# Design review: a nanobody against maltodextrin glucosidase

The target is maltodextrin glucosidase from *Escherichia coli*, an enzyme that helps break down maltodextrins; the chain used here may be only one domain of it. The binder is a nanobody, a single antibody domain that reaches its target mainly through three loops, CDR1, CDR2 and CDR3. Both chains are numbered sequentially from their first residue, so antibody numbering schemes do not apply.

Target sequence: MLYAEDNVVVFVRVLNQQRVLVAINRGEACEVVLPASPFLNVAQWQRKEGHGQLTNGILALPAISATVWMN

Starting nanobody: QVQLQESGGGLVQAGGSLRLSCAASGSTDSIIVTGWYRQAPGKEREFVAAITSDGRTNYADSVKGRFTISRDNAKNTVYLQMNSLKPEDTAVYYCAVRLHEKRLSQYWGQGTQVTVSS

Folding the sequences together gives this model.
């Protein structure tokens, strides 16, 4: 669990050699600064679902959204 | 508590430039990230750009290469330099900050209108 509050949840799952980052925002549009983590030092997260944007540890999440990245 | 004041909006021709300012007052030492959002009539509010207190930046794909976010720490002000403006950039632009507190909080400005004519 990388981030959690009433409306926003961000977490990573690892399956074999693949990492999946999920961000769910059930509230208004917002940004979240992710904590330093070995899982987040990888520069090449690819967005597979949704419209959230992740650069330099800054997650920008649309209102009422879910976004999935894989590495 | 943080109060935000946007300024610098206006009417500009396509291809032109504007610089928006977001001046923060109050408990500004607690700000961890400042962002710009925009909302056009009939559309959802969308992310434009953000800058962290330590200087990292993130830009929406639609504005990369045209917009630049920056900070002036002495003035507690974040700027959005908007170049090569297009009619689709027309919107009310809002700044928002997220604070580092026990309960995470986000504060919004009142917005400034940007209108780009062709």
């Amino acid at each position: 669990m990388l981030y959690a509050e009433d409306n926003v949840v961000v977490f990573v799952r690892v399956l074999n050699q693949q990492r999946v980052l999920v961000a769910i925002n059930r509230g208004e549009a917002c940004e979240v600064v992710l904590p330093a983590s070995p899982f987040l030092n990888v520069a090449q997260w690819q967005r597979k679902e949704g419209h959230g944007q992740l650069t330099n540890g800054i997650l920008a999440l649309p209102a009422i959204s879910a976004t999935v990245w894989m590495n | 508590q943080v109060q935000l004041q946007e300024s610098g909006g206006g009417l500009v021709q396509a291809g032109g430039s504007l610089r928006l300012s977001c001046a923060a007052s109050g408990s500004t030492d607690s700000i961890i990230v400042t962002g710009w959002y925009r909302q056009a009539p009939g559309k959802e509010r969308e992310f434009v750009a953000a800058i962290t207190s330590d200087g990292r930046t993130n830009y929406a794909d639609s504005v990369k290469g045209r917009f630049t976010i920056s900070r002036d720490n002495a003035k507690n002000t974040v700027y959005l330099q908007m170049n090569s403006l297009k009619p689709e950039d027309t919107a009310v632009y809002y700044c928002a900050v997220r604070l580092h507190e026990k309960r995470l909080s986000q504060y919004w400005g009142q917005g400034t209108q940007v209108t780009v004519s062709s």

The structures and binding effects described here are all computed estimates, and experiments would have to confirm them.

## The site

The target offers a patch of strands and loops with two characters. One side is acidic: Glu5 and Glu31 lie in strands, Asp6 and Glu28 in loops, with Ala29 and Cys30 close by. The other side is more mixed. There Gln53, Thr55 and Ile58 lie in strands, and Asn56 and Gly57 form a loop between them.

In the starting model, the nanobody's CDR3 faces the acidic side. Its Arg98 forms a salt bridge with target Glu5 and hydrogen bonds with target Tyr3 and the backbone of target Glu31. CDR2 covers the mixed side, where binder residues Thr52, Arg56, Thr57 and Asn58 meet target residues 55 to 58. CDR1 sits near target Glu31, and framework residue Tyr37 also reaches that area.

Each candidate below carries one substitution and is compared with the incumbent, the best-ranked design at that point.

## Threonine 57 to serine

Thr57 sits in CDR2, where its backbone hydrogen-bonds to target Asn56. Serine keeps the hydroxyl group but drops a methyl group.

The candidate is predicted to bind about as well as the incumbent, which stays in place. Ser57 keeps the backbone bond to Asn56, while binder Tyr37 loses a hydrogen bond to the backbone of target Glu31. The likely reason for so little change is that the contact here comes from the backbone, which both residues share.

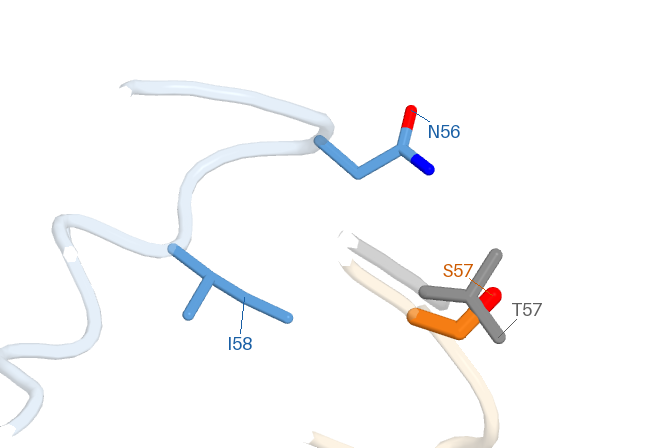
Close-up of threonine 57 to serine, with the old side chain in gray, the new one in orange and target residues Asn56 and Ile58 in blue. These views use one predicted model apiece and draw its polar contacts as dashes; the text follows the consensus of the predictions, so the two can differ.

## Arginine 98 to leucine

Arg98 is the CDR3 residue that holds the salt bridge with target Glu5, along with hydrogen bonds to target Tyr3 and the backbone of target Glu31. Leucine is uncharged and greasy.

This is a poorer predicted binder, and the incumbent remains. The model does not settle on a reliable placement for the new complex, so no replacement contacts can be read from it. A plausible reason is the loss of positive charge beside an acidic patch.

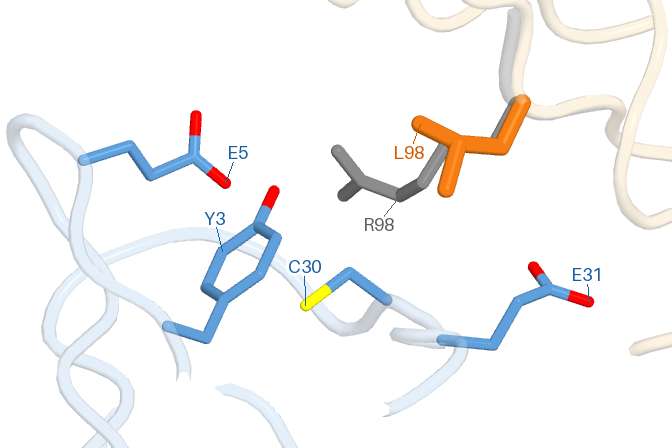
Close-up of arginine 98 to leucine, laid onto the earlier design's pose, with target residues Tyr3, Glu5, Cys30 and Glu31.

## Threonine 52 to tryptophan

Thr52, in CDR2, rests against target Ile58. Tryptophan is also able to make greasy contact, but it is far larger.

The substitution is expected to hurt binding, so the incumbent is unchanged. No trustworthy arrangement emerges for Trp52, and its contacts stay unknown. Sheer size is the probable difficulty, since the small threonine already lies directly against the target.

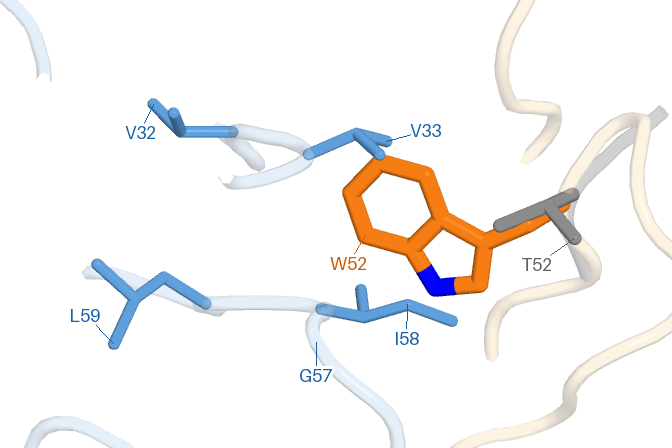
Close-up of threonine 52 to tryptophan, laid onto the earlier design's pose, with target residues Val32, Val33, Gly57, Ile58 and Leu59.

## Glutamine 106 to arginine

Gln106 lies in CDR3 and touches target Cys30, close to target Glu31. Arginine is longer and brings a positive charge.

By a large margin, this candidate is a better predicted binder, and it becomes the new incumbent. Arg106 still touches Cys30, and it adds a salt bridge with target Glu31 and a side-chain hydrogen bond to the backbone of target Ala29. Elsewhere, binder Arg98 gains a salt bridge with target Asp6, while Tyr37 gives up its contact with the Glu31 side chain and Asn58 its hydrogen bond to target Thr55. The gain probably reflects opposite charges meeting at Glu31.

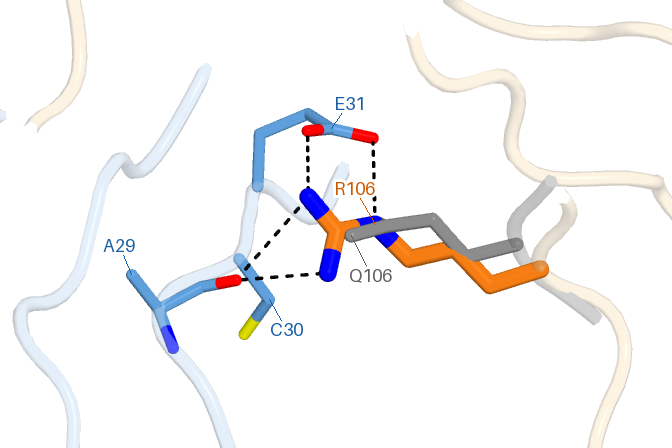
Close-up of glutamine 106 to arginine, with target residues Ala29, Cys30 and Glu31.

## Arginine 106 to leucine

The next substitution returns to the same CDR3 position. Arg106 now holds the salt bridge with target Glu31, the hydrogen bond to the backbone of Ala29 and the contact with Cys30. Leucine keeps some bulk but has neither charge nor hydrogen-bonding ability in its side chain.

The candidate is a far poorer predicted binder, and arginine stays. The model gives no dependable view of Leu106 against the target. The result fits the idea that charge, more than greasy bulk, is what this position supplies.

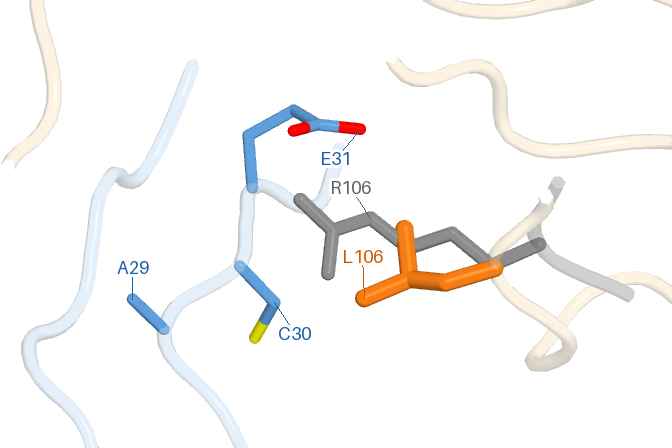
Close-up of arginine 106 to leucine, laid onto the earlier design's pose, with target residues Ala29, Cys30 and Glu31.

## Tyrosine 59 to phenylalanine

Tyr59 is at the edge of the CDR2 contact, with only a marginal touch on target Gln53. Phenylalanine keeps the aromatic ring and removes the hydroxyl group.

Predicted binding is essentially level with the incumbent, which is retained. In the model, the backbone of Phe59 gains a hydrogen bond to Gln53, while binder Arg98 loses its salt bridge with target Asp6. These changes may offset each other, though the contacts alone cannot establish that.

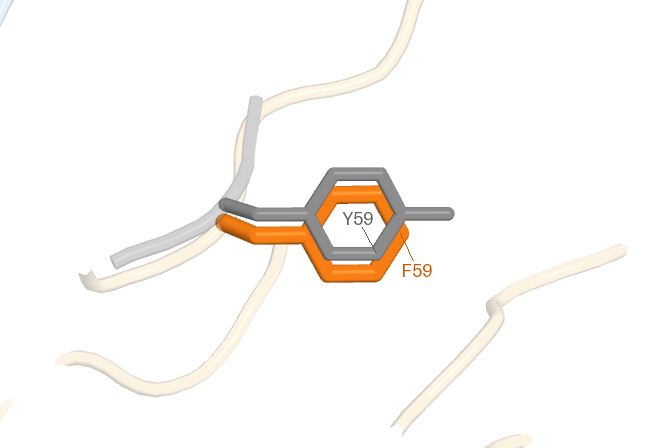
Close-up of tyrosine 59 to phenylalanine; no target residue is close enough to be drawn.

## Threonine 52 to serine

Thr52 still rests against target Ile58 in the incumbent. Serine is a modest trim here, losing one methyl group and keeping the hydroxyl.

Even so, this is a poorer predicted binder and is not carried forward. Ser52 still touches Ile58, but the surroundings shift. Tyr37 regains contact with target Glu31 and Asn58 its hydrogen bond to Thr55, while Tyr37 loses its contact with Cys30 and its hydrogen bond to the Glu31 backbone, and Arg98 loses its salt bridge with Asp6. The missing methyl group may weaken the greasy contact with Ile58.

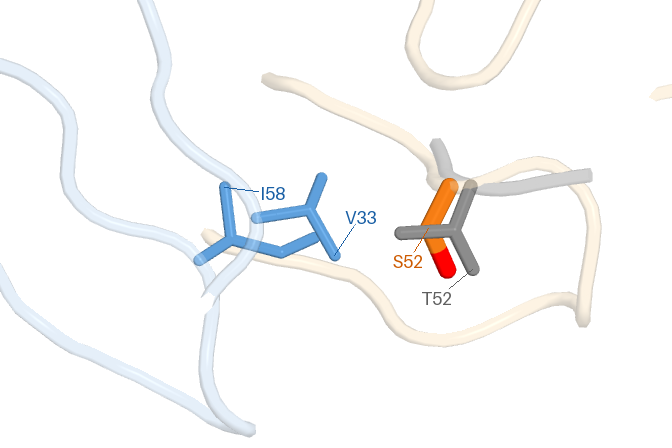
Close-up of threonine 52 to serine, with target residues Val33 and Ile58.

## Glycine 35 to arginine

Gly35 closes the CDR1 region. In the starting model its backbone bonds to target Glu31, but in the incumbent it has no lasting contact with the target. Arginine adds a long, charged side chain where there was none.

The substitution is expected to hurt binding badly, and glycine remains. The complex cannot be placed with confidence, so any contact made by Arg35 is unknown. Although the positive charge might seem to suit nearby Glu31, the added bulk is the likelier problem.

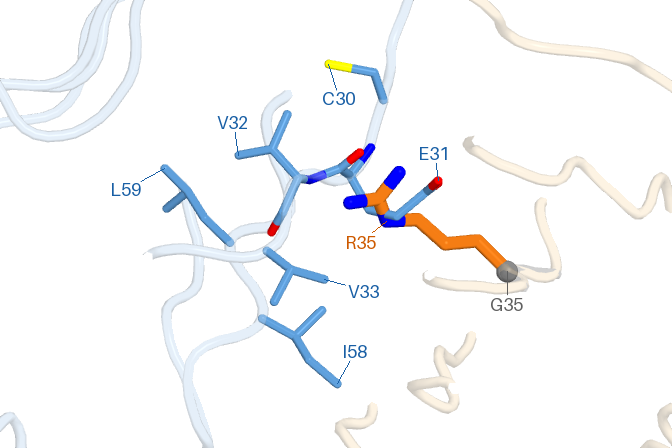
Close-up of glycine 35 to arginine, laid onto the earlier design's pose, with target residues Cys30, Glu31, Val32, Val33, Ile58 and Leu59.

## Alanine 50 to proline

Ala50, at the start of CDR2, only grazes target Ile58. Proline is somewhat larger, and its ring restricts the backbone.

Predicted binding falls sharply, leaving the incumbent in place. The modelled pose is too uncertain to show what Pro50 touches. Since alanine contributes little direct contact, the damage may come from the stiffer backbone disturbing its neighbors.

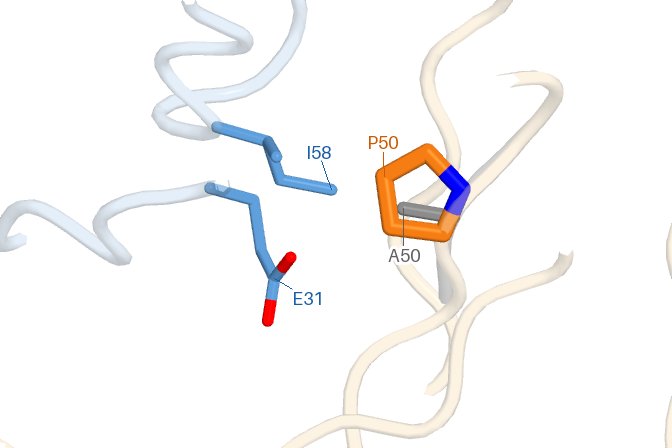
Close-up of alanine 50 to proline, with target residues Glu31 and Ile58.

## Alanine 50 to tyrosine

The same position is now given a large aromatic side chain. Ala50 still does no more than brush target Ile58, and tyrosine could in principle offer a wider surface.

It does not help in the prediction: this candidate is a much poorer predicted binder, and alanine is kept. Once again the model yields no reliable placement. Tyrosine is probably too bulky for a position occupied by such a small residue.

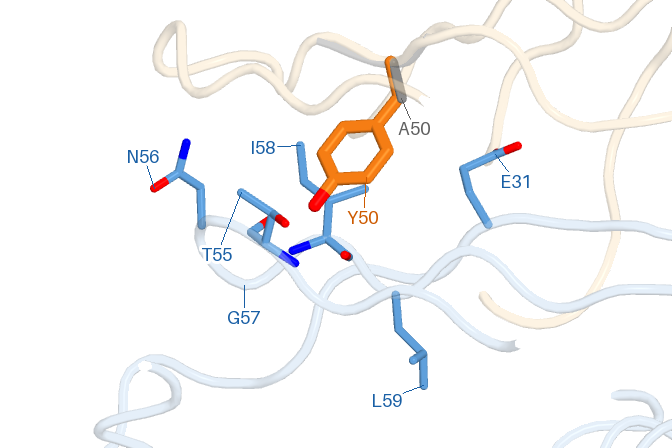
Close-up of alanine 50 to tyrosine, laid onto the earlier design's pose, with target residues Glu31, Thr55, Asn56, Gly57, Ile58 and Leu59.

## Asparagine 58 to arginine

Asn58 is a central CDR2 contact. It lies against target Thr55 and Ile58, and its side chain hydrogen-bonds to the Ile58 backbone. Arginine is polar too, but longer and positively charged.

The candidate is a far poorer predicted binder, so asparagine stays. No clear set of contacts can be assigned to Arg58. Its length may be hard to fit here, and the residues that Asn58 touches offer no negative charge in return.

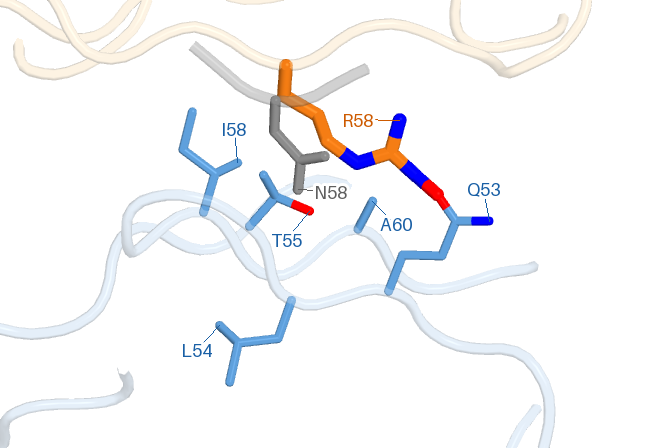
Close-up of asparagine 58 to arginine, with target residues Gln53, Leu54, Thr55, Ile58 and Ala60.

## Arginine 98 to isoleucine

In the incumbent, Arg98 forms a salt bridge with target Asp6, hydrogen-bonds to the Glu31 backbone and touches target Val32. Isoleucine could still make greasy contact, but it cannot pair with an acid.

Binding is expected to suffer heavily, and the substitution is dropped. The predicted complex is too unsettled to reveal new contacts. As with leucine, the simplest explanation is the lost charge.

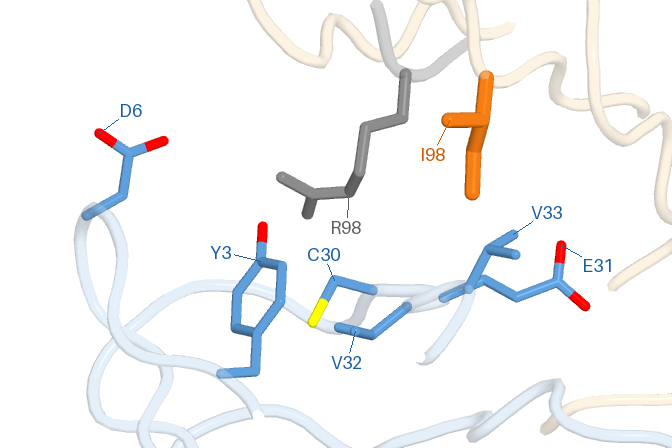
Close-up of arginine 98 to isoleucine, with target residues Tyr3, Asp6, Cys30, Glu31, Val32 and Val33.

## Asparagine 58 to tyrosine

Here Asn58, with its contacts to target Thr55 and Ile58 and its bond to the Ile58 backbone, gives way to a large aromatic residue that still carries a polar hydroxyl.

This too is a much poorer predicted binder than the incumbent, which continues unchanged. Tyr58 has no reliably modelled position. Arginine and tyrosine differ in charge but are both much larger than asparagine, so size is a reasonable common cause.

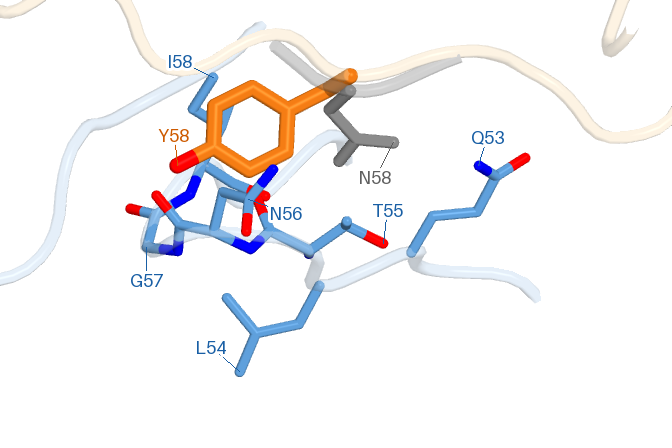
Close-up of asparagine 58 to tyrosine, laid onto the earlier design's pose, with target residues Gln53, Leu54, Thr55, Asn56, Gly57 and Ile58.

## Valine 33 to threonine

The binder's Val33, in CDR1, lies against target Glu31 and target Val33. Threonine is close to valine in size but replaces a methyl group with a hydroxyl.

The candidate is a better predicted binder and becomes the incumbent. Thr33 stays against Glu31 and gains a hydrogen bond to it, while the contact with target Val33 disappears. Binder Arg98 also moves its salt bridge from target Asp6 to target Glu5. A polar side chain of similar size probably suits the acidic neighbor better.

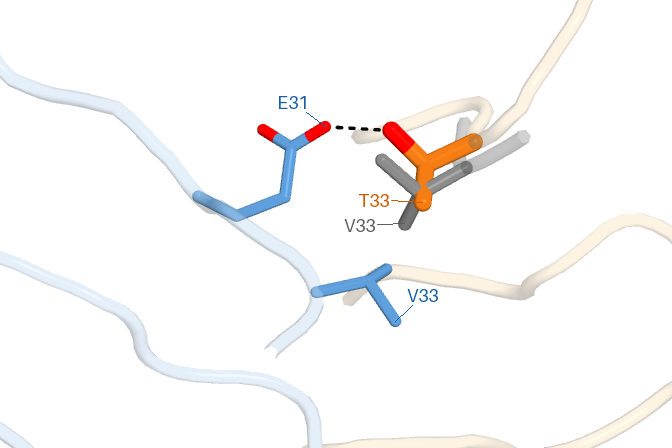
Close-up of valine 33 to threonine, with target residues Glu31 and Val33.

## Arginine 98 to phenylalanine

Arg98 now pairs with target Glu5, hydrogen-bonds to the Glu31 backbone and lies against Glu31. Phenylalanine offers a flat aromatic ring in place of the charge.

The prediction is much poorer binding, and arginine is retained. The model cannot place Phe98 convincingly at the interface. Like the leucine and isoleucine candidates, this one removes the charge that answers the target's acids.

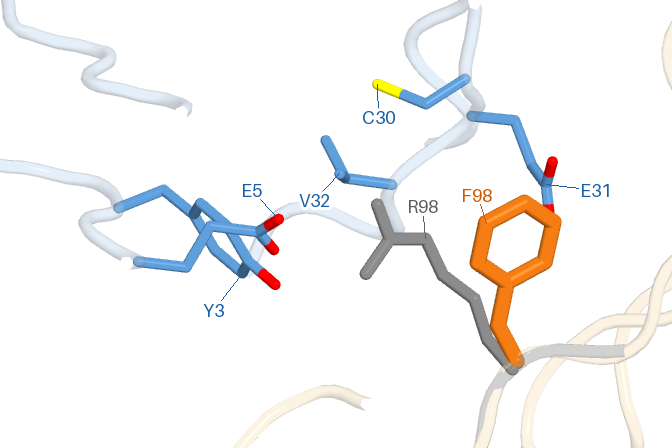
Close-up of arginine 98 to phenylalanine, laid onto the earlier design's pose, with target residues Tyr3, Glu5, Cys30, Glu31 and Val32.

## Arginine 106 to serine

Arg106 continues to join target Glu31 through a salt bridge, the Ala29 backbone through a hydrogen bond, and Cys30 through direct contact. Serine is polar but short and neutral.

This is a poorer predicted binder, so the incumbent holds. Ser106 keeps no lasting contact with the target. It is likely too short, and it lacks the charge to pair with Glu31.

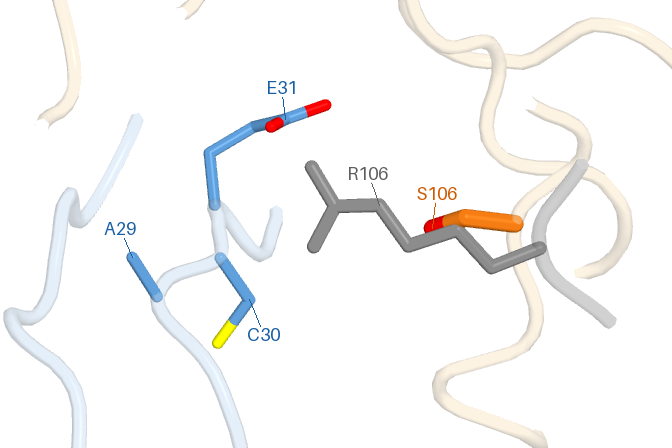
Close-up of arginine 106 to serine, with target residues Ala29, Cys30 and Glu31.

## Tyrosine 59 to histidine

Tyr59 still has only a faint contact with target Gln53. Histidine is smaller, remains aromatic and is more polar than phenylalanine.

The candidate is a better predicted binder and takes over as the incumbent. The backbone of His59 forms a hydrogen bond to Gln53. Phenylalanine showed that same bond without improving the prediction, so the bond alone does not account for the gain, and the contacts leave the cause open.

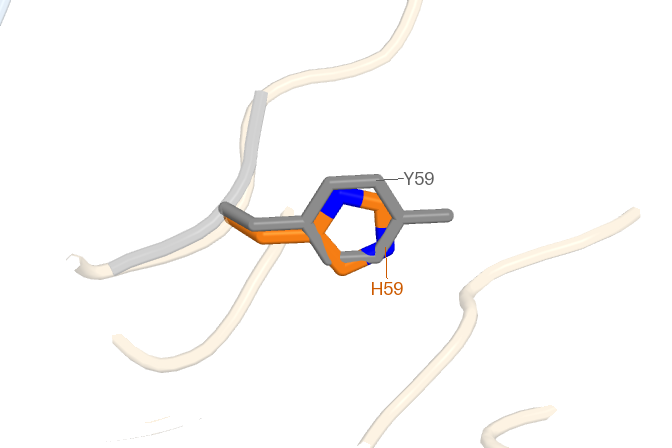
Close-up of tyrosine 59 to histidine; no target residue is close enough to be drawn.

## Arginine 106 to asparagine

Asparagine is a polar, neutral alternative to Arg106, which still holds its bonds to target Glu31 and the Ala29 backbone and its contact with Cys30.

The substitution is expected to hurt, and arginine stays. Asn106 has no stable contact with the target in the model. Polarity without positive charge or length seems not to be enough here.

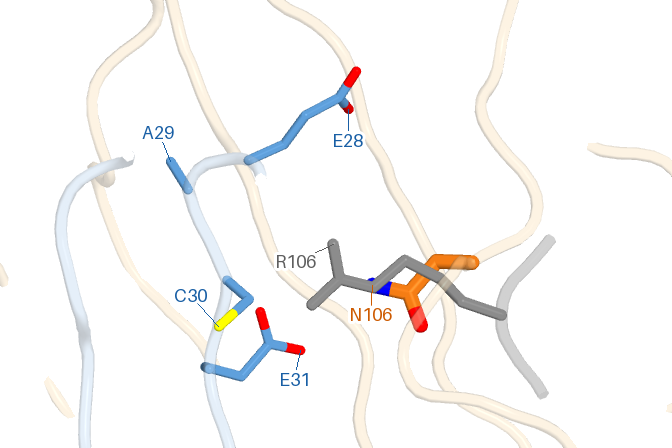
Close-up of arginine 106 to asparagine, with target residues Glu28, Ala29, Cys30 and Glu31.

## Threonine 52 to aspartate

Thr52 keeps its place against target Ile58. Aspartate is still fairly small, but it brings a negative charge.

It is a poorer predicted binder, and the incumbent is kept. Asp52 still touches Ile58, yet binder Arg56 loses its side-chain hydrogen bond to the backbone of target Asn56. A charged group is probably a poor partner for greasy Ile58.

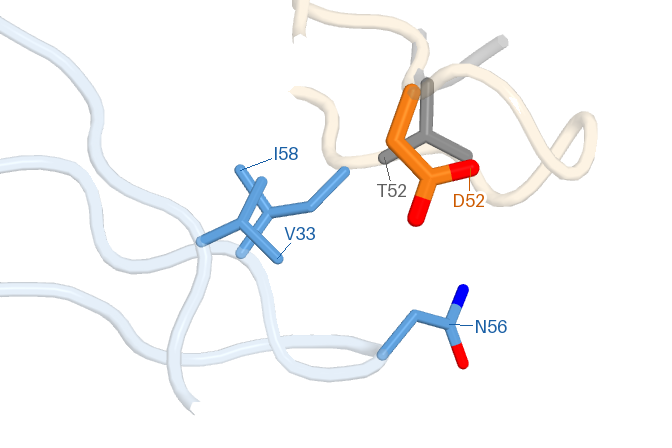
Close-up of threonine 52 to aspartate, with target residues Val33, Asn56 and Ile58.

## The final design

The last incumbent is the best-ranked design overall. It differs from the start by glutamine 106 to arginine, valine 33 to threonine and tyrosine 59 to histidine, and it is a far better predicted binder than the starting nanobody. Confidence in its modelled interface is moderate.

Final nanobody: QVQLQESGGGLVQAGGSLRLSCAASGSTDSIITTGWYRQAPGKEREFVAAITSDGRTNHADSVKGRFTISRDNAKNTVYLQMNSLKPEDTAVYYCAVRLHEKRLSRYWGQGTQVTVSS

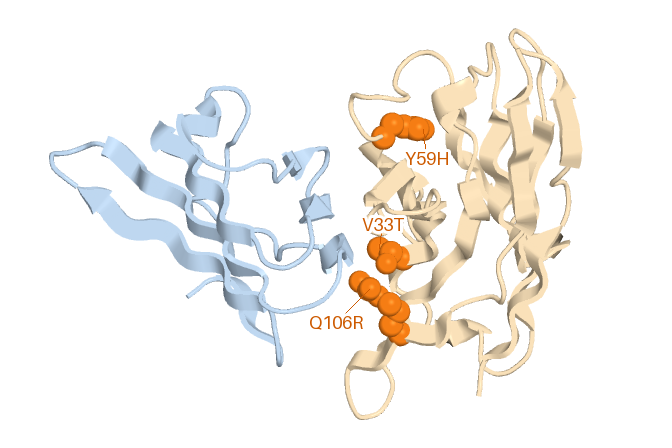
The whole final complex, with the target in pale blue, the binder in pale orange and the side chains that differ from the start as orange spheres.

## What this target wants from a binder

The predictions favor positive charge against the target's acidic side. At binder position 106, arginine pairs with target Glu31 and outranks glutamine, leucine, serine and asparagine. At position 98, arginine pairs with target Glu5 or Asp6, and leucine, isoleucine and phenylalanine all fall behind it. Greasy replacements are best avoided at both positions. In CDR1, position 33 favors a small polar side chain, with threonine ahead of valine beside Glu31.

Against the mixed side, they favor compact side chains. Position 58 calls for asparagine, which touches target Thr55 and Ile58; arginine and tyrosine are both much worse. Position 52 favors threonine against Ile58, and neither a large tryptophan, a trimmed serine nor a charged aspartate matches it. Positions 35 and 50 favor glycine and alanine, and the larger residues tried there are costly even though the originals touch the target little.

Two CDR2 positions are more forgiving. Position 57 accepts threonine or serine, since its backbone makes the bond to target Asn56. Position 59 tolerates phenylalanine and favors histidine, for reasons still unclear. Framework residues Tyr37 and Phe47 and CDR2 residue Arg56 also contact the target in the final model, but no substitution tests them, so their importance remains an open question.